Side-chain recognition between a minibinder and a NUDIX domain protein

A phenylalanine on a helix of the target, a NUDIX domain-containing protein from Dermacoccaceae, was the landmark of this binding site. In the starting design, an 82-residue minibinder, side chains from the second and fourth helices gathered around its ring. All structures and outcomes described here were computed, and none was measured.

Target sequence: MTFADLQRDAHRVLSDWQAPDAAQEAVRREYLDHLSAHADAVSRDGVPHHLTSGGFVFDPTLEQVALVLHTKAQLWLQPGGHFEQTDATVVDAALREIREETGLPVRAEQAVVVDLHHHDLSAAFGRCRSHRDIRVAVVLDEPAEVVCSQESDRAAWWPVDALPSPTDPDLPATVSRVRDQLRAASPRRAGRPTESAAAPNRS

Starting binder sequence: SRLSDLSPEELEEFFRMVRLVRAFEDDGDYDIFAAFVREKLGDGVNTGNADAVIDELYRHPKEFLKVYREFSVDYVYQDLNR

Modelled complex:
């Protein structure tokens, strides 16, 4: 596999993705324009505005999400990172980062693209100036424990409605929206019709 | 603004920031933090070393908490692929 193959896969993934709202559609189009303008957009050694991948792992009930604590910065965030040449697809890159940072047994058939996130970095951090993140979600088939192999960082399960502090300020809203999208989109979750009894349903 | 204006959660975060600024000298990341502070607050802030910037933190705790929160997010994103 090569970065050229990953570039083509990123274009395919974004082209095929149905954005959940107008704001995400605008980000999707901007990402596609960026890929068209820069053949090296998926390489960290290419343009200083490059794509990254990561994602959210939920337990089978969609009540908990796996996060990683970056001990030095004391900030909780989803797993993610830069592409490597050995990544076969954008989804495989996200799953590799999830496995490396959390030890969770994620598989490609469980993964769906759910969010695009553009983060600008200060010039103080040198060459890298922004990340264009493509984020998947995975819903596990059965409960699993996180196993963090990185000694300076932790991984843990957190309630979707009670994320730890500190986090990226927009993370709680993003995780909640993704959880709600997964519930609304899944026929397997339709077997939970108890939510339709006397209680209001989410969309 | 003063330390006495901070909530208990903000005080906890403030002292965490002070500890991390000290750790940055040991890890070689201080120059990145100092450059970030100058970008956000301008060249009038004394960023010559950790002692100097910590003195500034105590003088302007809410302003530096805002800067630190933004720095922490960028720092983690830069470090995601180790």
């Amino acid at each position: 596999m090569t970065f050229a193959d990953l570039q083509r896969d990123a274009h395919r993934v974004l082209s095929d993705w149905q954005a959940p709202d107008a704001a995400q559609e605008a980000v999707r189009r901007e990402y596609l324009d960026h890929l068209s303008a820069h053949a090296d957009a998926v390489s960290r050694d290419g343009v200083p505005h490059h794509l990254t991948s990561g994602g959210f792992v939920f337990d089978p009930t969609l009540e908990q999400v796996a996060l990683v604590l970056h001990t030095k910065a004391q900030l909780w965030l989803q797993p993610g990172g830069h592409f490597e040449q050995t990544d076969a697809t954008v989804v495989d890159a996200a799953l590799r980062e999830i496995r490396e940072e959390t030890g969770l047994p994620v598989r490609a058939e469980q993964a769906v693209v759910v969010d695009l996130h553009h983060h600008d970095l200060s010039a103080a951090f040198g060459r890298c100036r922004s990340h264009r993140d493509i984020r998947v979600a995975v819903v596990l088939d059965e409960p699993a424990e996180v196993v963090c192999s990185q000694e300076s960082d932790r991984a843990a399960w957190w309630p979707v409605d009670a994320l730890p502090s500190p986090t990226d300020p927009d993370l709680p809203a993003t995780v909640s929206r993704v959880r709600d999208q997964l519930r609304a989109a899944s026929p397997r979750r339709a077997g939970r019709p108890t939510e339709s009894a006397a209680a209001p349903n989410r969309s | 603004s003063r330390l006495s204006d901070l909530s208990p959660e903000e005080l906890e975060e403030f002292f965490r920031m002070v500890r991390l600024v000290r750790a940055f000298e040991d890890d070689g990341d201080y120059d990145i933090f100092a450059a970030f502070v100058r970008e956000k607050l301008g060249d009038g802030v004394n960023t010559g070393n950790a002692d100097a910037v910590i003195d500034e933190l105590y003088r302007h705790p809410k302003e530096f908490l805002k800067v630190y929160r933004e720095f922490s997010v960028d720092y983690v994103y830069q470090d995601l692929n180790r």

That ring, target Phe125, lay against binder Ile32, Phe36, Phe71, Asp74, Tyr75 and Gln78. Binder Asp27 and Asp29 formed salt bridges with Lys72 on a target loop, while the binder's fourth helix crossed the target strands bearing His70, Leu75, Leu77 and His119. Each trial was compared with the current lead, initially the starting design.

The first trial, Ala35Met + Tyr77Leu, was predicted to be tolerated, scoring about level with the start. On the binder's second helix, methionine rested against target Ala124 as alanine had. On the fourth, the new leucine still touched target His119 but lacked the tyrosine's contact with target Leu77 and its hydrogen bonds to Arg135 and Asp168. Either those interactions were dispensable or gains elsewhere offset their loss. Neither mutation was kept.

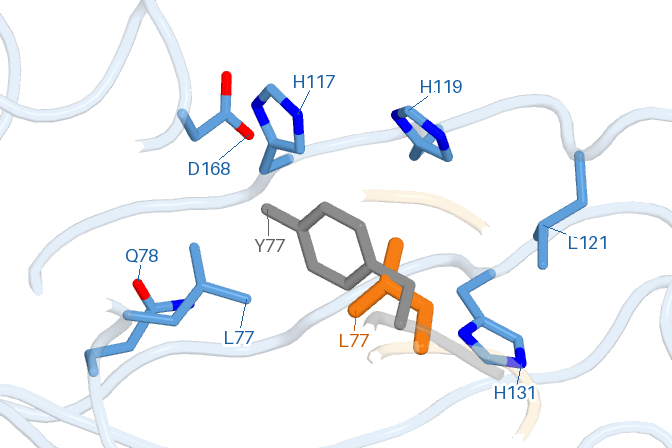
Tyr77Leu beside target Leu77, His119 and Asp168, with the old side chain in gray, the new one in orange and target residues in blue. Each close-up shows one of several predicted models, with close polar atoms joined by dashes; the discussion ignores those that don't recur across predictions.

Asp74Gln, on the fourth helix, scored above the start and became the current lead. Like the aspartate, glutamine lay against target Leu121 and Phe125 and hydrogen-bonded to the backbone of Ser122. The bond to target His119 disappeared, while binder Asp79 gained one to target His70. A neutral amide may suit this greasy spot because it is less costly to withdraw from water than a carboxylate.

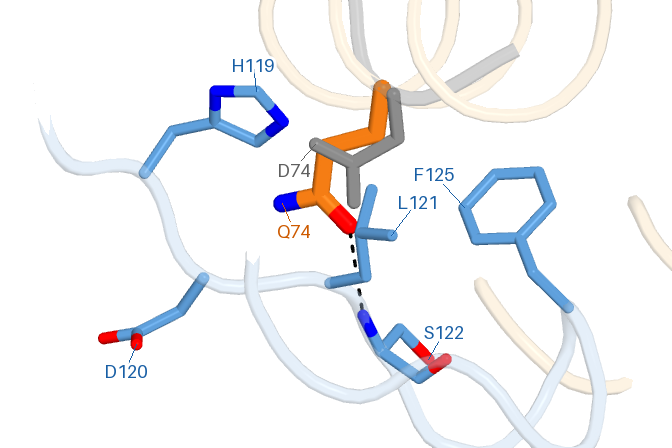
Asp74Gln with target His119, Leu121, Ser122 and Phe125.

With Val73Lys, predicted affinity fell. The valine, also on the fourth helix, had nestled against target Asp168, whereas lysine only grazed that residue and target Leu75, making no salt bridge despite its complementary charge. Binder Tyr75 and Asp79 also lost contact with target His70, suggesting that the compact valine helped seat the helix.

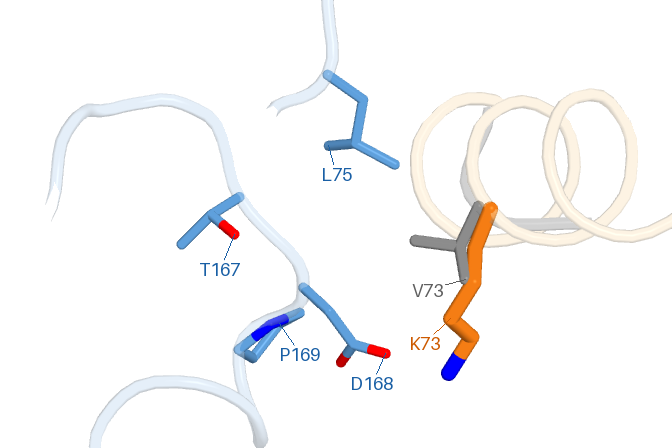
Val73Lys with target Leu75, Asp168 and Pro169.

Phe24Tyr + Tyr77Ser was predicted to be severely damaging. On the first helix, Phe24 had leaned on target Lys72, but tyrosine merely brushed it, and both binder aspartates lost their salt bridges to that lysine. Serine at binder position 77 hydrogen-bonded to target His119 and His131, giving up the ring's contacts with target Leu77 and His117 and its bond to Asp168. Either set of losses could have mattered, and the paired trial did not separate them.

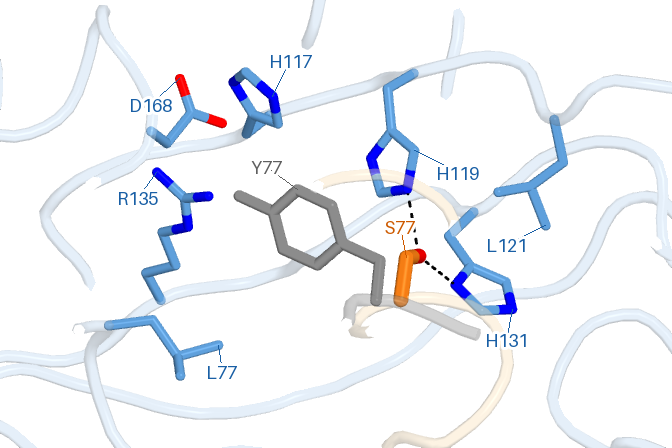
Tyr77Ser with target Leu77, His117, His119, His131 and Asp168.

Tyr77Glu scored below the current lead. Glutamate retained only the tyrosine's contact with target His119, and it placed a negative charge near target Asp168, where the hydroxyl had made a hydrogen bond. Repulsion together with reduced packing was a plausible cause.

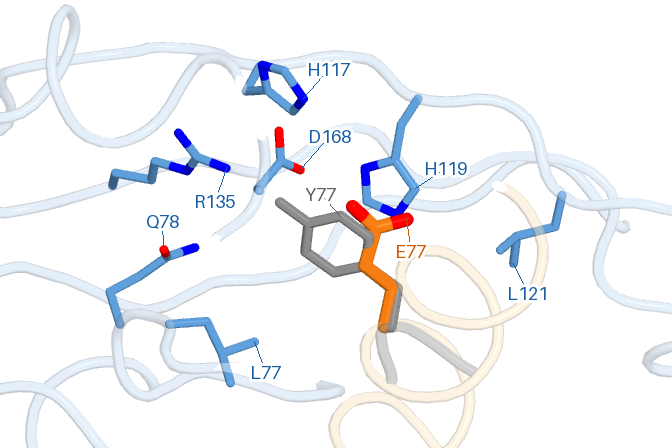
Tyr77Glu with target Leu77, His119, Arg135 and Asp168.

The Gln74Ser variant was expected to be a much weaker binder. Serine hydrogen-bonded to target His119 and still touched Phe125, but it no longer reached Leu121 or the backbone of Ser122. A bond to the histidine appeared to be a poor substitute for a hold on that target loop.

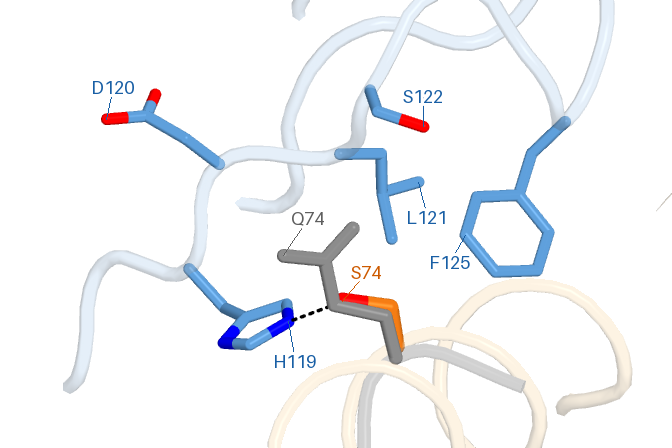
Gln74Ser with target His119, Leu121, Ser122 and Phe125.

Gln74Leu lowered predicted affinity, though less sharply than serine had. Leucine preserved the packing against target Leu121 and Phe125 but had no polar group to offer the Ser122 backbone. Of the residues tried here, only glutamine combined that packing and that hydrogen bond with the absence of charge, which probably explained its advantage.

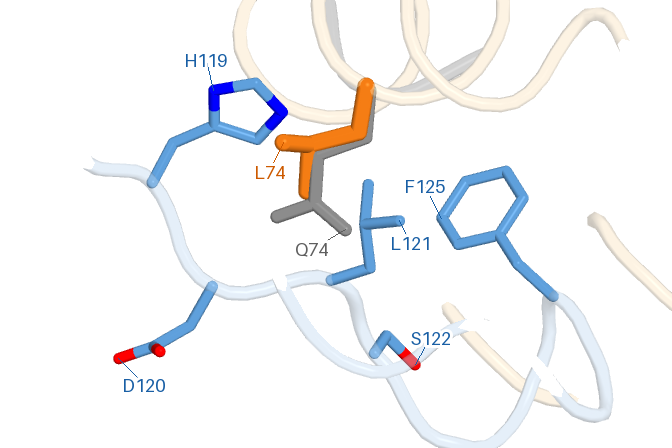
Gln74Leu with target Leu121, Ser122 and Phe125.

Arg82Gln, at the binder's C-terminus, left predicted affinity about the same and was not retained. In the current lead, the arginine had been linked to target Arg44 and His82 by backbone hydrogen bonds, while glutamine made only glancing contact with Arg44. Chain ends are often mobile, and these bonds may have contributed little.

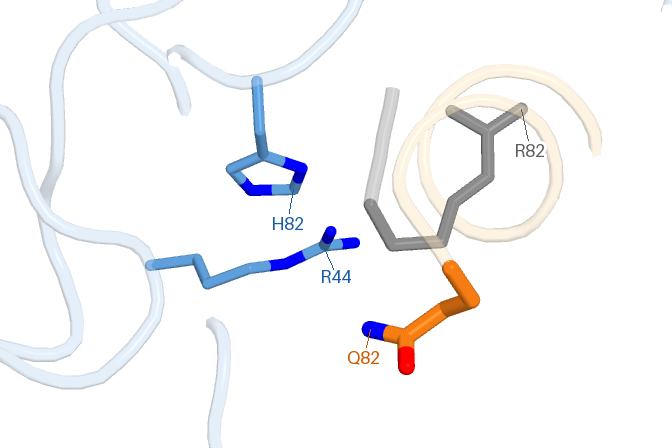
Arg82Gln with target Arg44 and His82.

Asp29Tyr, on the second helix, scored far below the current lead. The aspartate's salt bridge to target Lys72 vanished, and tyrosine found no lasting partner. Binder Asp27 lost its bridge to the lysine too, and the hold of binder Tyr75 and Asp79 on target His70 loosened. The acid seemed to support a wider arrangement around the lysine's positive charge.

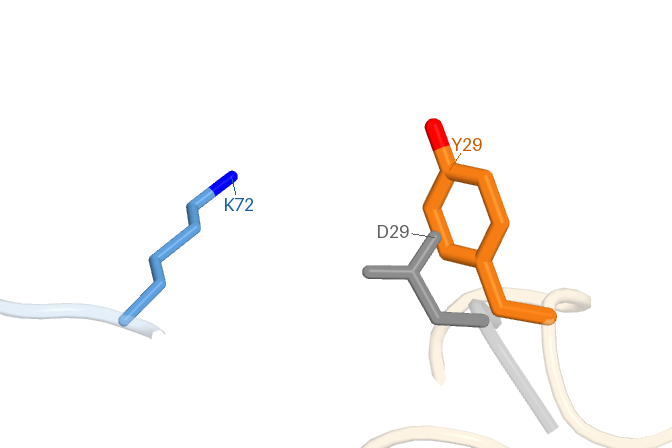
Asp29Tyr with target Lys72.

Leu20Val, on the first helix, was predicted to be tolerated, without improving on the current lead. The shorter side chain touched target Gln74 in place of Lys72, and binder Tyr68 gained a hydrogen bond to the backbone of target Ala73 as binder Asn81 lost one to target His82. The position apparently accepted either aliphatic residue, and leucine stayed.

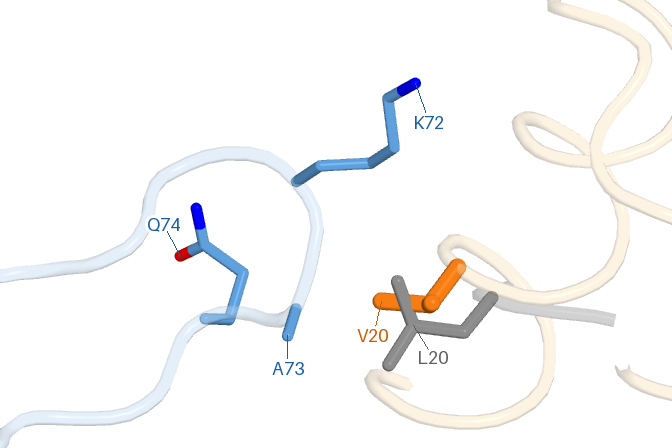
Leu20Val with target Lys72, Ala73 and Gln74.

Val73Arg was predicted to be damaging. Arginine kept the valine's contact with target Asp168 and extended to Pro169, yet formed no salt bridge. As with lysine, binder Tyr75 and Asp79 came away from target His70. The shared pattern suggested that a long, basic side chain here disturbed contacts farther along the helix.

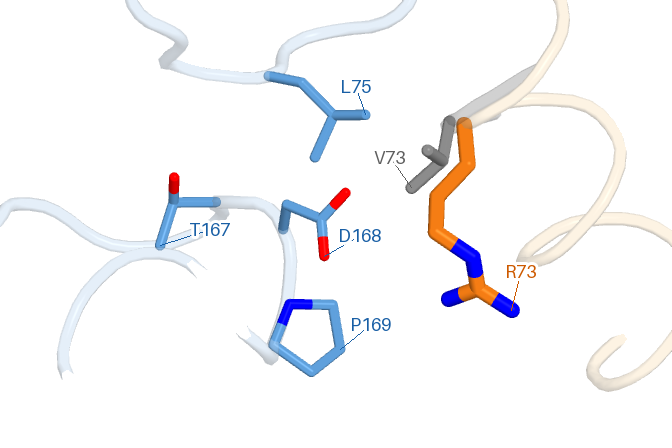
Val73Arg with target Leu75, Asp168 and Pro169.

With Gln78Trp, on the fourth helix, predicted affinity rose, and the mutation joined Asp74Gln in the current lead. Glutamine had simply rested on target Phe125. Tryptophan covered both Leu121 and Phe125 and hydrogen-bonded to the Phe125 backbone. An indole offers a broad nonpolar face and a hydrogen-bond donor, and this patch seemed to use both. Elsewhere, target Lys72 exchanged its salt bridge with binder Asp27 for a bond to the backbone of binder Gly28.

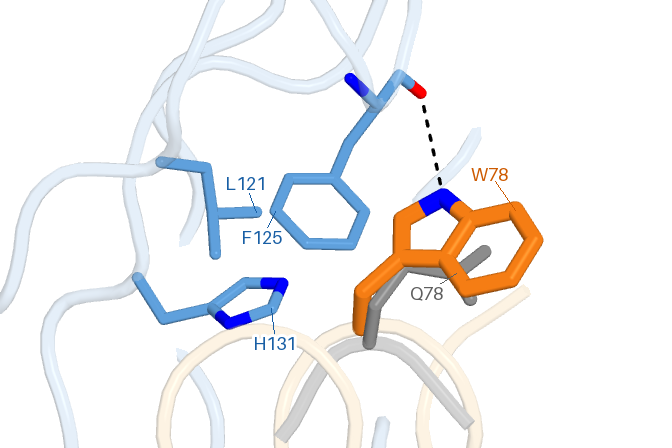
Gln78Trp with target Leu121, Phe125 and His131.

Asp29Tyr, repeated on the tryptophan-bearing lead, was expected to give a weaker binder. Tyrosine again made no stable contact in place of the salt bridge to target Lys72, and the bond from binder Gly28 was lost. This time binder Asp27 regained its bridge to the lysine, which may explain why the penalty was smaller than before.

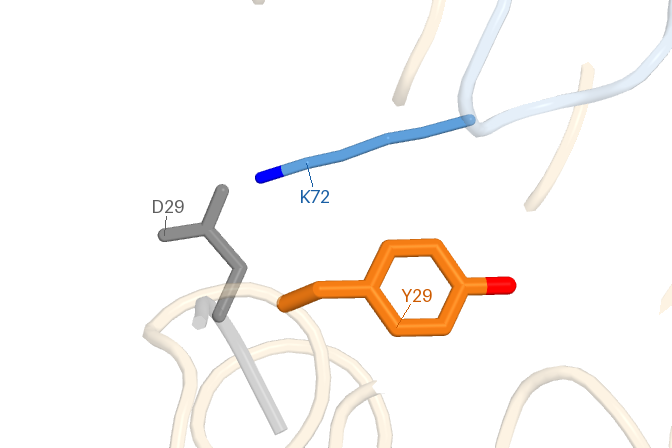
Asp29Tyr shown with Lys72 of the target.

Val76Phe, on the fourth helix, scored below the current lead. Both side chains lay against target His70, Leu75 and Leu77, so the immediate partners did not explain the difference. Binder Trp78 did lose contact with target Leu121, hinting that the bulkier ring shifted the helix.

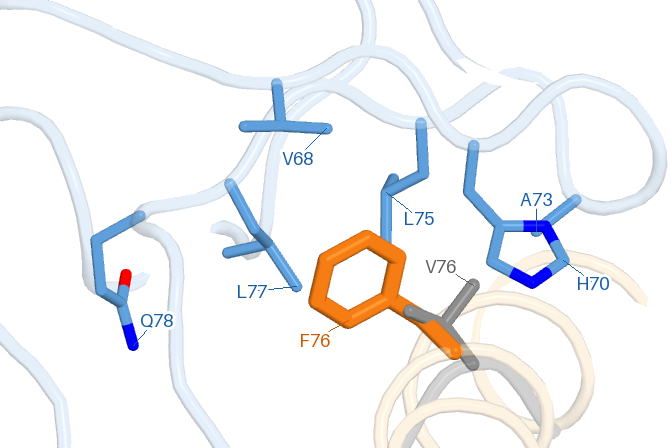
Val76Phe with target His70, Leu75 and Leu77.

With Trp78Leu, predicted affinity fell steeply. Leucine touched target Phe125 but neither reached Leu121 nor bonded to the Phe125 backbone. More distant contacts also lapsed, including those of binder Phe24 and Gly28 with target Lys72. Since glutamine too had ranked below tryptophan, the indole's size and donor group probably counted for more than nonpolar character alone.

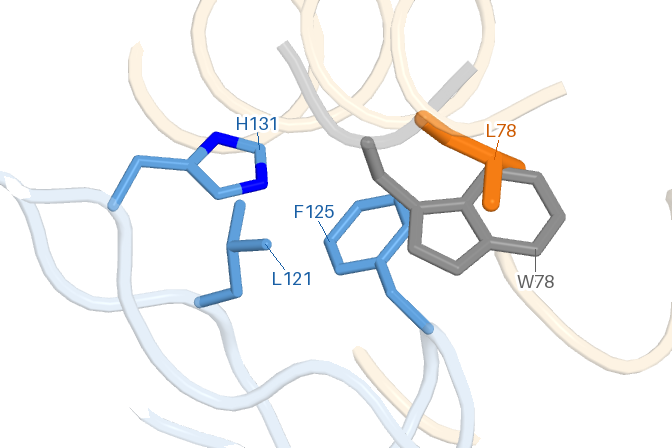
Trp78Leu with target Leu121, Phe125 and His131.

Phe24Leu + Leu80Arg was predicted to be advantageous, and both mutations entered the current lead. Leucine at binder position 24 gave up the ring's contact with target Lys72, which now met binder Leu20 and Ala23. On the fourth helix, Leu80 had touched target His70 and Leu77. Arginine kept the latter contact, reached target Gly80 and hydrogen-bonded to the backbone of target Gln78 and Gly80. A guanidinium group is well suited to a loop's carbonyl oxygens, but neither mutation was tried alone, so the gain belonged to the pair.

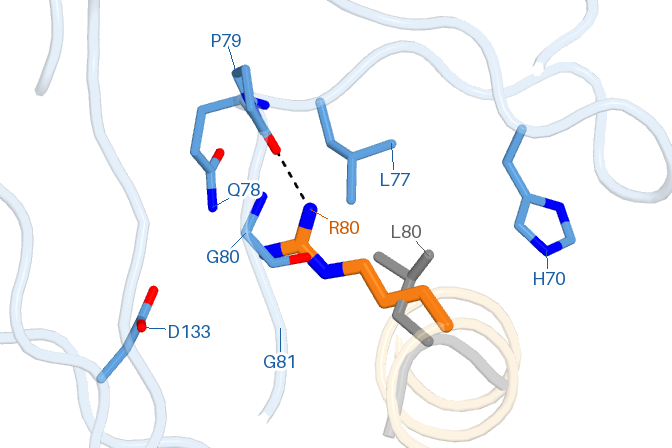
Leu80Arg with target His70, Leu77, Gln78 and Gly80.

The best design overall carried Phe24Leu + Asp74Gln + Gln78Trp + Leu80Arg. It was expected to be a much stronger binder than the start, and its interface was modelled with confidence.

Final binder sequence: SRLSDLSPEELEEFFRMVRLVRALEDDGDYDIFAAFVREKLGDGVNTGNADAVIDELYRHPKEFLKVYREFSVQYVYWDRNR

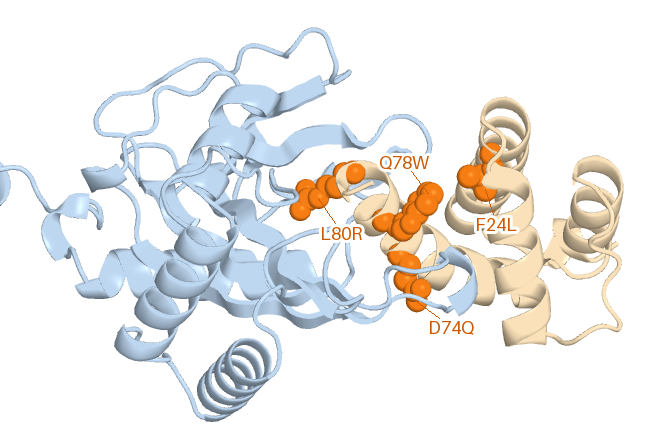
The final complex, with the target in pale blue, the binder in pale orange and side chains that differ from the start as orange spheres.

Against this target, the predictions favored a binder whose fourth helix carried most of the interface. Around target Leu121, Ser122 and Phe125, they preferred side chains that both packed and hydrogen-bonded to backbone: glutamine at binder position 74 and tryptophan at 78, with binder Ile32, Phe36, Phe71 and Tyr75 completing the enclosure of the ring. Along the target strands, they favored compact valines at binder positions 73 and 76 and a sizeable uncharged residue at 77. Target Lys72 called for an acid at binder position 29, and arginine at 80, reaching a target loop's backbone, was favored in company with leucine at 24. Binder positions 20 and 82 allowed some latitude. The predictions argued against long basic residues at 73, serine or leucine at 74, a bulky ring at 76, negative charge at 77, leucine at 78, tyrosine at 29, and the pairing of tyrosine at 24 with serine at 77.